Plasmid Stabilization System Protein: Questions About a Nanobody Interface

How does one small binding surface satisfy a target patch that is basic at one end, acidic at the other and greasy in between? That is the problem posed by this plasmid stabilization system protein from Pirellulales. Its helices present Lys13 and Arg20 on one side, Glu43 and Glu46 on another, and Leu16, Leu35, Ala36, Tyr39 and Phe42 among them. A strand, Leu6 to Ile8, runs alongside.

Target sequence: MSDRPLFIRPEAKQDLGEARAWYDQQQEGLGSEFLAKVYERFEEIEQSPQHYAAGYHGVRAANVDRFPYIVRFAEINSRIEVIAVHHGSRNPSEWRRRAGN

The binder is a nanobody, numbered sequentially along its chain.

Starting binder sequence: QVQLVESGGGLVQAGGSLRLSCAASGRTFSIELMAWFRQAPGKEREFVAAVYRLGSTYYADSVKGRFTISRDNAKNTVFLQMNSLKPEDTAVYYCAADDVTFSRGGSDDVDYWGQGTQVTVSS

Structure prediction before any mutation:
Amino acid sequence: MSDRPLFIRPEAKQDLGEARAWYDQQQEGLGSEFLAKVYERFEEIEQSPQHYAAGYHGVRAANVDRFPYIVRFAEINSRIEVIAVHHGSRNPSEWRRRAGN
Amino acid sequence: QVQLVESGGGLVQAGGSLRLSCAASGRTFSIELMAWFRQAPGKEREFVAAVYRLGSTYYADSVKGRFTISRDNAKNTVFLQMNSLKPEDTAVYYCAADDVTFSRGGSDDVDYWGQGTQVTVSS
Repeated sequence: MSDRPLFIRPEAKQDLGEARAWYDQQQEGLGSEFLAKVYERFEEIEQSPQHYAAGYHGVRAANVDRFPYIVRFAEINSRIEVIAVHHGSRNPSEWRRRAGN
Repeated sequence: QVQLVESGGGLVQAGGSLRLSCAASGRTFSIELMAWFRQAPGKEREFVAAVYRLGSTYYADSVKGRFTISRDNAKNTVFLQMNSLKPEDTAVYYCAADDVTFSRGGSDDVDYWGQGTQVTVSS
């Protein structure tokens, strides 16, 4: 279990806001349901980040239950940083650019 | 756009209890996260507890088991029940709200803040 706090990068917070807005346009209240599943995954990531396999630049991937989204995170600066929350069909180059920071 | 007003602070003996309230007004339909932070003199503002619109909660380790956060979405109000209070809990307590979420270990990306309410726990 990591004692390091989970830090949400500004770009990842933007990703979440855009996804929430899109889901609310599809069905009222669906954005809150999406965010609830993301928050559950954030808690699991904080508890056991090593549970998720690492890839490109040590970045790990965690699926969001019910929704086709992926949380990209890594251990950076002695903390867990959420780099992106993106639709699973998106080109990986987008989050890979963020990981080079 | 969103105003947050805290109440319920005061002076209490160690081992005692207080209940804080924070009412949100203005453009409140977009608020996903309501939370409490605190700041002791000479220290950085630190996270205490958060509750999301659908009811899940998150607590700092230092308050788990002693504090309970809850919210009333119809009244746009968040509460902090503080039990088994210690002198170390003495601080200004700030209500916070966000349209999405903020980093779990800090306060840098919070959308809205209240003015704060003082809690003093005497030995």

In the starting model, CDR1 Glu32 pairs with target Arg20 and hydrogen-bonds to Ser32. CDR2 Tyr52 lies on target Tyr39. In CDR3, Asp98 and Asp111 pair with target Lys13, Val100 covers Leu16, Ser103 meets Phe7 and Ile8, and Arg104 pairs with Glu46. Structures and outcomes here are a prediction model's reading of the interface; none has been measured at the bench. Each variant is compared with the current lead, which at first is the starting binder.

1. Does combining F102P with G105T, both in CDR3, leave binding unchanged?
Result: No, predicted binding drops sharply, and the lead stays. In the lead, Phe102 only grazes target Ile8, and Gly105 sits lightly by Pro5 and Leu6. The variant has no reliably placed interface to compare. Proline restricts a backbone and threonine adds bulk to glycine, so a disturbed loop is a plausible cause, but the two mutations are not separated.

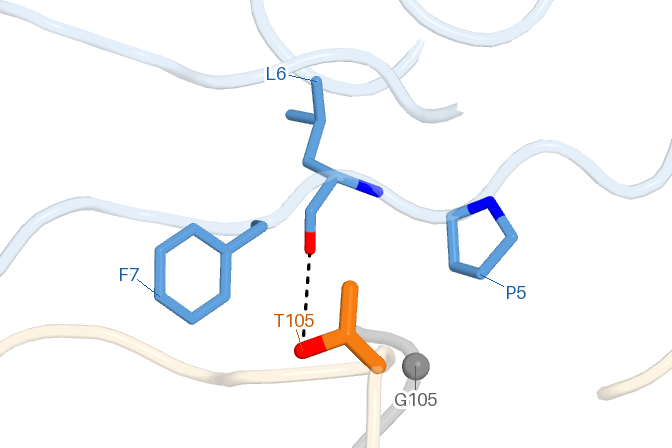
G105T in close-up, with the old side chain gray, the new one orange and target residues Pro5, Leu6 and Phe7 blue. In every panel, a dashed line is a polar contact in that particular model; the text counts only contacts that most of the models share.

2. Before I put E32D and Y58R on the order sheet, tell me: do they hurt binding to the target?
Result: Yes, the predicted loss is large, and the lead stays. Glu32 pairs with target Arg20, hydrogen-bonds to Ser32 and touches Leu35; Tyr58 has no steady contact. Aspartate keeps the charge but is shorter, so it may reach these partners less well. The model settles on no dependable pose, so that remains a guess, and Y58R shares the result.

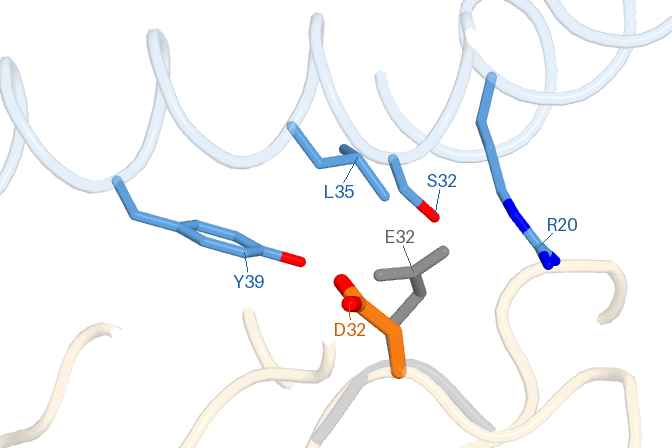
E32D laid onto the earlier design's pose, with target residues Arg20, Ser32, Leu35 and Tyr39.

3. Suppose R104W and G105T were introduced into CDR3. What would happen to binding?
Result: It would probably weaken; the model ranks the variant plainly lower, and the lead stays. Arg104 gives up its salt bridge with target Glu46 and its backbone pairing with Leu6, and Trp104 lies against target Arg4 instead. Thr105 rests on Pro5. Tryptophan is large but uncharged, so it cannot replace the lost charge pairing, a likely part of the cost.

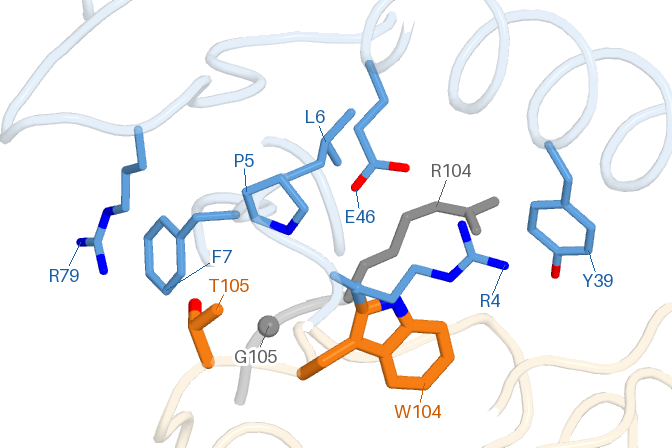
R104W and G105T near target residues Arg4, Pro5, Leu6, Phe7, Tyr39, Glu46 and Arg79.

4. Does the triple variant E32D, Y58R and F102P leave binding unchanged?
Result: No, predicted binding falls a long way, and the lead stays. Before the change, Glu32 holds target Arg20 and Ser32, Phe102 brushes Ile8, and Tyr58 makes no lasting contact. No trustworthy new contacts emerge from the model. The shorter acid and the rigid proline are both suspects, and this combination cannot choose between them.

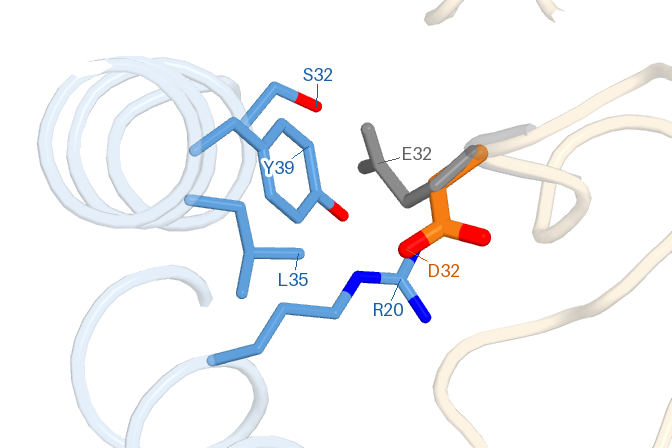
E32D laid onto the earlier design's pose, with target residues Arg20, Ser32, Leu35 and Tyr39.

5. Would adding Y52G in CDR2 and R104Y in CDR3 hurt binding to the target?
Result: Yes, predicted binding suffers badly, and the lead stays. Tyr52 covers target Tyr39, while Arg104 pairs with Glu46. Glycine has no side chain to cover anything, and tyrosine lacks arginine's positive charge. Losing both kinds of contact plausibly explains the drop, although the variant's own interface is not resolved with confidence.

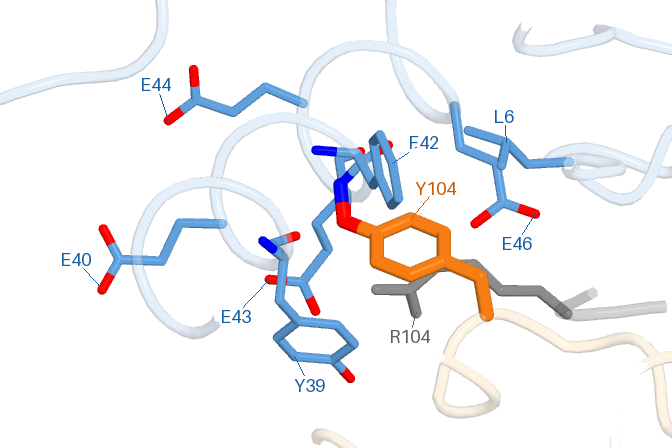
R104Y near target residues Leu6, Tyr39, Glu40, Phe42, Glu43, Glu44 and Glu46.

6. Suppose Y58R and F102P were made together. What would happen to binding?
Result: It would probably weaken severely, so the lead stays. Tyr58 has no steady partner beforehand, and Phe102 only skims target Ile8, so little visible contact is at stake. The model offers no dependable replacement pose. Proline's stiffening of the CDR3 loop is one possible reason, but the contacts themselves do not explain the size of the fall.

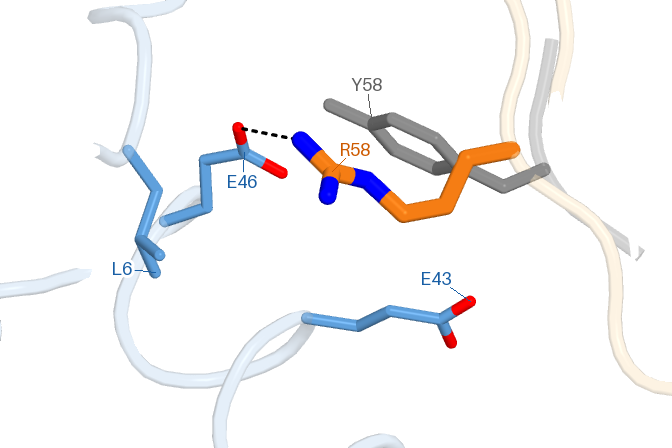
Y58R near target residues Leu6, Glu43 and Glu46.

7. Does the set L54Y, F102L and D109N leave binding unchanged?
Result: No, predicted binding goes down by a wide margin, and the lead stays. In CDR2, Leu54 touches target Ser32 and Glu33; Tyr54 shifts to Glu33 and Ala36. Leu102 still only grazes Ile8, and residue 109 keeps its backbone hydrogen bond to Lys13, though Thr101 loses its own. Those modest changes do not account for so large a loss.

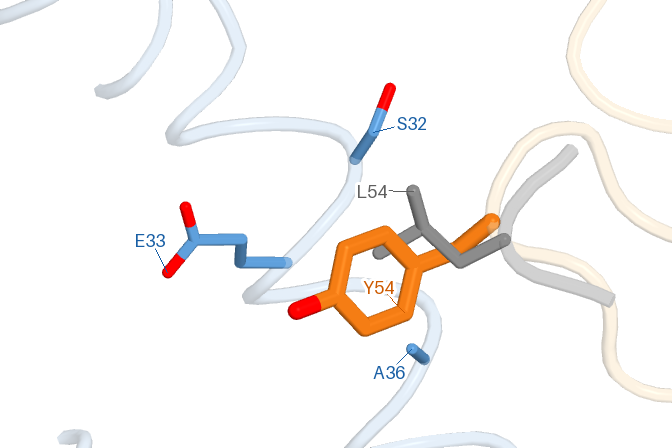
L54Y near target residues Ser32, Glu33 and Ala36.

8. Before R104Y and G106S go on the order sheet: do they hurt binding?
Result: Yes, the model ranks the pair plainly lower, and the lead stays. Tyr104 keeps the backbone pairing with target Leu6 and still lies against Glu46, but the salt bridge is gone. Residue 106 touches nothing steadily before or after. The missing positive charge is the likeliest reason, though Glu32 also loses its packing against Arg20.

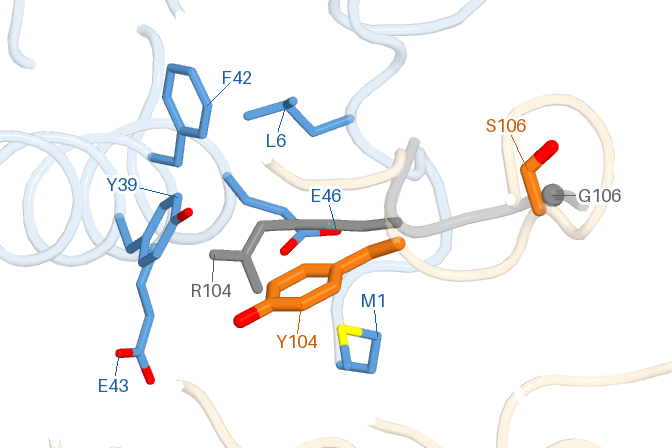
R104Y and G106S near target residues Met1, Leu6, Tyr39, Phe42, Glu43 and Glu46.

9. Suppose R53H in CDR2 and R104A in CDR3 were introduced. What would happen to binding?
Result: It would probably weaken; the predicted loss is plain, and the lead stays. Arg53 sits near target Arg20, an unfavorable match of charges, and His53 moves to the edge of Ser32. Yet Ala104 is left with only a faint contact to Leu6. Losing the long, charged side chain facing Glu46 probably outweighs any relief at position 53.

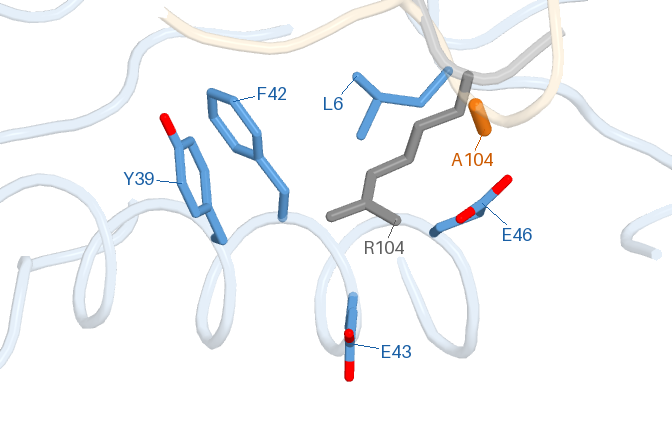
R104A near target residues Leu6, Tyr39, Phe42, Glu43 and Glu46.

10. Does combining Y58R, R104W and D111A leave binding unchanged?
Result: No, predicted binding goes up, and this variant becomes the current lead, carrying all three mutations forward. Arg58 now forms a salt bridge with target Glu46, Trp104 keeps only light contact with Leu6 and Glu46, and Ala111 no longer pairs with Lys13. A positive charge supplied from CDR2 may compensate for the one lost at 104, but the three effects are not isolated.

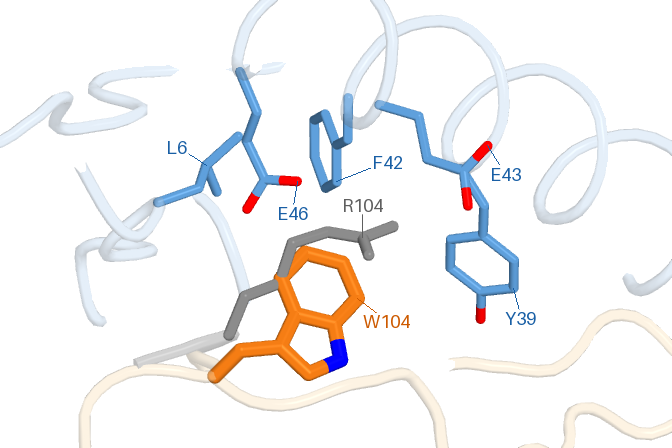
R104W near target residues Leu6, Tyr39, Phe42, Glu43 and Glu46.

11. Would adding E32D, F102P and G105T to this new lead hurt binding?
Result: Yes, the predicted loss is large, and the lead stays. Here Glu32 hydrogen-bonds to target Ser32 and rests on Leu35, while Phe102 and Gly105 lie lightly near Ile8 and Pro5. No clear interface replaces these contacts. A shorter acid and a stiffer, bulkier loop could each contribute; the model does not say which matters most.

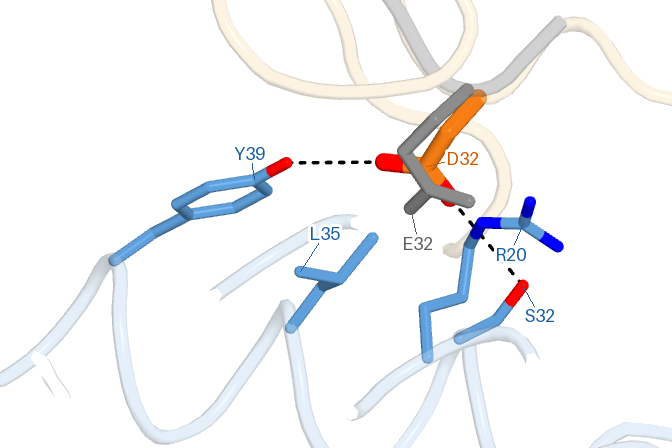
E32D near target residues Arg20, Ser32, Leu35 and Tyr39.

12. Suppose F102L, S103K and G105D were introduced into CDR3. What would happen to binding?
Result: It would probably weaken greatly, and the lead stays. Ser103 touches target Phe7, and its side chain hydrogen-bonds to the backbone of Ile8; Lys103 keeps only a slight contact with Ile8. Leu102 behaves much like Phe102, and Asp105 grazes Pro5, Phe7 and Arg79. A long, charged lysine probably suits this small, mostly nonpolar spot poorly.

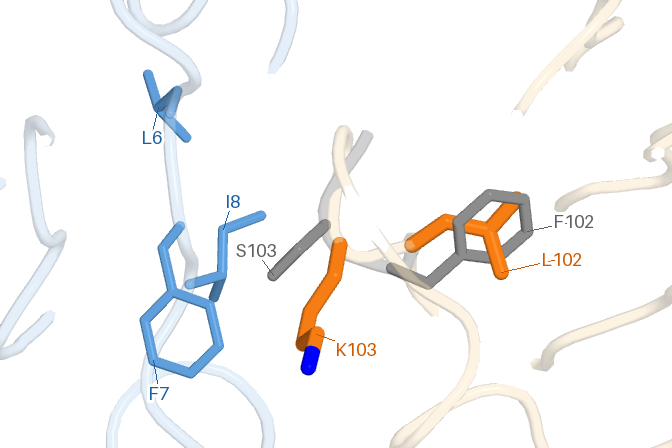
S103K and F102L near target residues Leu6, Phe7 and Ile8.

13. Does the pair E32D and F102P leave binding unchanged?
Result: No, predicted binding falls far, and the lead stays. Asp32 still touches target Leu35 but loses Ser32, which fits its shorter reach. Pro102 slides toward Lys13, and Thr101 trades its backbone hydrogen bond from Lys13 to Tyr39. Trp104 even gains a hydrogen bond to Glu46, which evidently does not make up the difference.

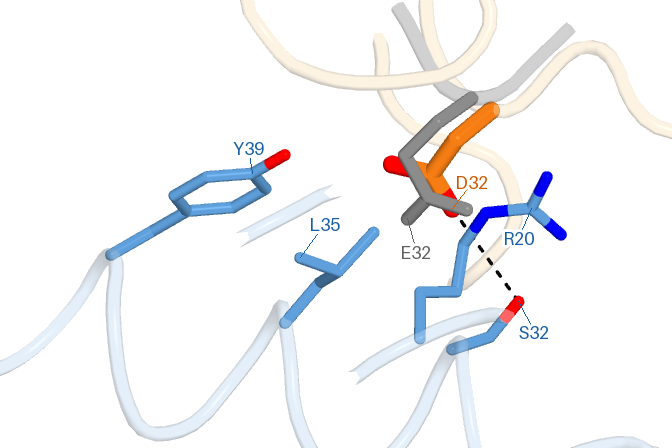
E32D near target residues Arg20, Ser32, Leu35 and Tyr39.

14. Before S30Y, V100L and S103Y go on the order sheet: do they hurt binding?
Result: Yes, predicted binding suffers heavily, and the lead stays. Ser30 uses its backbone to reach target Arg20, Val100 fills in against Leu16 and Leu35, and Ser103 bonds to the Ile8 backbone. All three replacements are larger, so crowding is plausible, but without a dependable pose it cannot be confirmed or assigned to one residue.

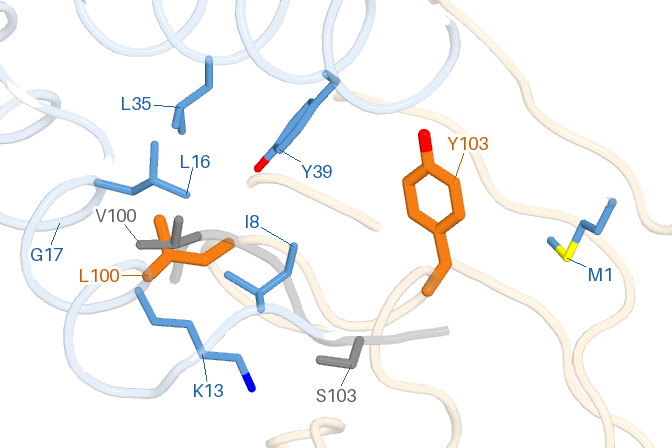
V100L and S103Y near target residues Met1, Ile8, Lys13, Leu16, Gly17, Leu35 and Tyr39.

15. Suppose Y52L and W104R were introduced. What would happen to binding?
Result: It would likely improve, and the variant becomes the current lead, now with Leu52 and Arg104 beside Arg58 and Ala111. Leu52 covers target Ala36 as well as Tyr39. Arg104, the original residue restored, pairs with both Glu43 and Glu46 and lies along Leu6, Tyr39 and Phe42. Opposite charge probably helps at 104, though Y52L shares the credit.

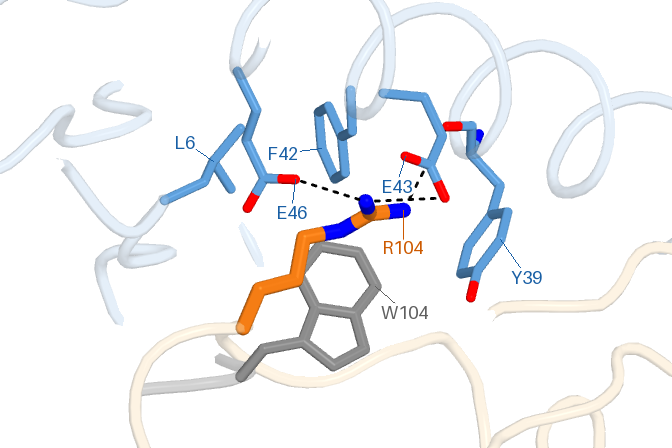
W104R near target residues Leu6, Tyr39, Phe42, Glu43 and Glu46.

16. Does adding F102P and G105T to this lead leave binding unchanged?
Result: No, predicted binding drops sharply, and the lead stays. Thr105 gains contact with target Pro5 and Phe7, and Thr101 with Tyr39. Against that, Ser103 loses its hydrogen bond to the Ile8 backbone and Arg104 pulls away from Glu43. A loop reshaped by proline would fit this pattern, but G105T cannot be excluded.

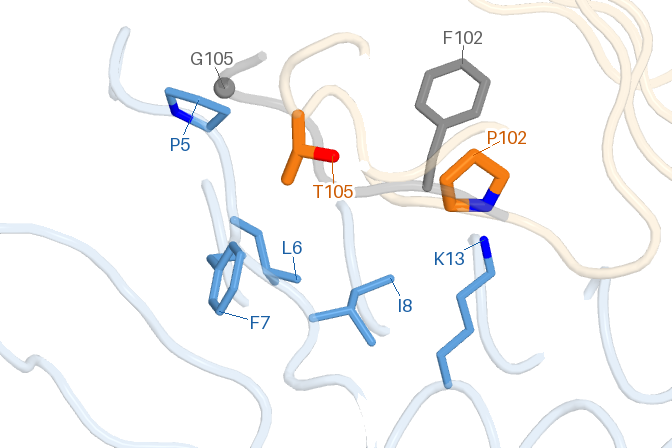
G105T and F102P near target residues Pro5, Leu6, Phe7, Ile8 and Lys13.

The overall best is therefore the variant from question 15, which differs from the starting binder by Y52L, Y58R and D111A. Its predicted interface carries moderate confidence.

Final binder sequence: QVQLVESGGGLVQAGGSLRLSCAASGRTFSIELMAWFRQAPGKEREFVAAVLRLGSTRYADSVKGRFTISRDNAKNTVFLQMNSLKPEDTAVYYCAADDVTFSRGGSDDVAYWGQGTQVTVSS

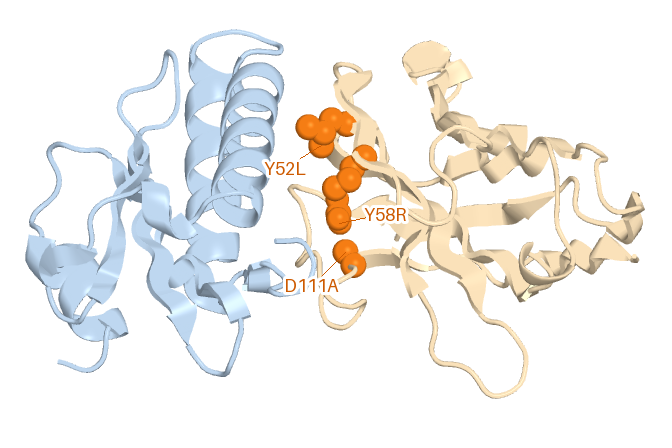
The whole final complex, with the target pale blue, the binder pale orange and the side chains that differ from the start as orange spheres.

What does this target want from a binder? The predictions favor a long, positive side chain at 104, facing target Glu43 and Glu46. Tyrosine and alanine there accompany losses; tryptophan appears in one loss and one gain, the gain coming with Arg58. In the final model Arg58 rests on Tyr39 instead of pairing with Glu46, so its role is less settled.

At 52, a nonpolar side chain such as leucine suits Ala36 and Tyr39, while glycine appears only in a poor combination. At 32, glutamate looks preferable to aspartate, which loses in every combination tried. At 103, small, polar serine fits beside Phe7 and Ile8; lysine and tyrosine both sit in losing sets. Asp98 keeps its salt bridge with Lys13 in the final model, and the lead tolerates losing the one from Asp111.

The predictions also advise against proline at 102, which accompanies a large loss each time, though never alone. Changes at 105 deserve similar caution, with the same doubt about their partners.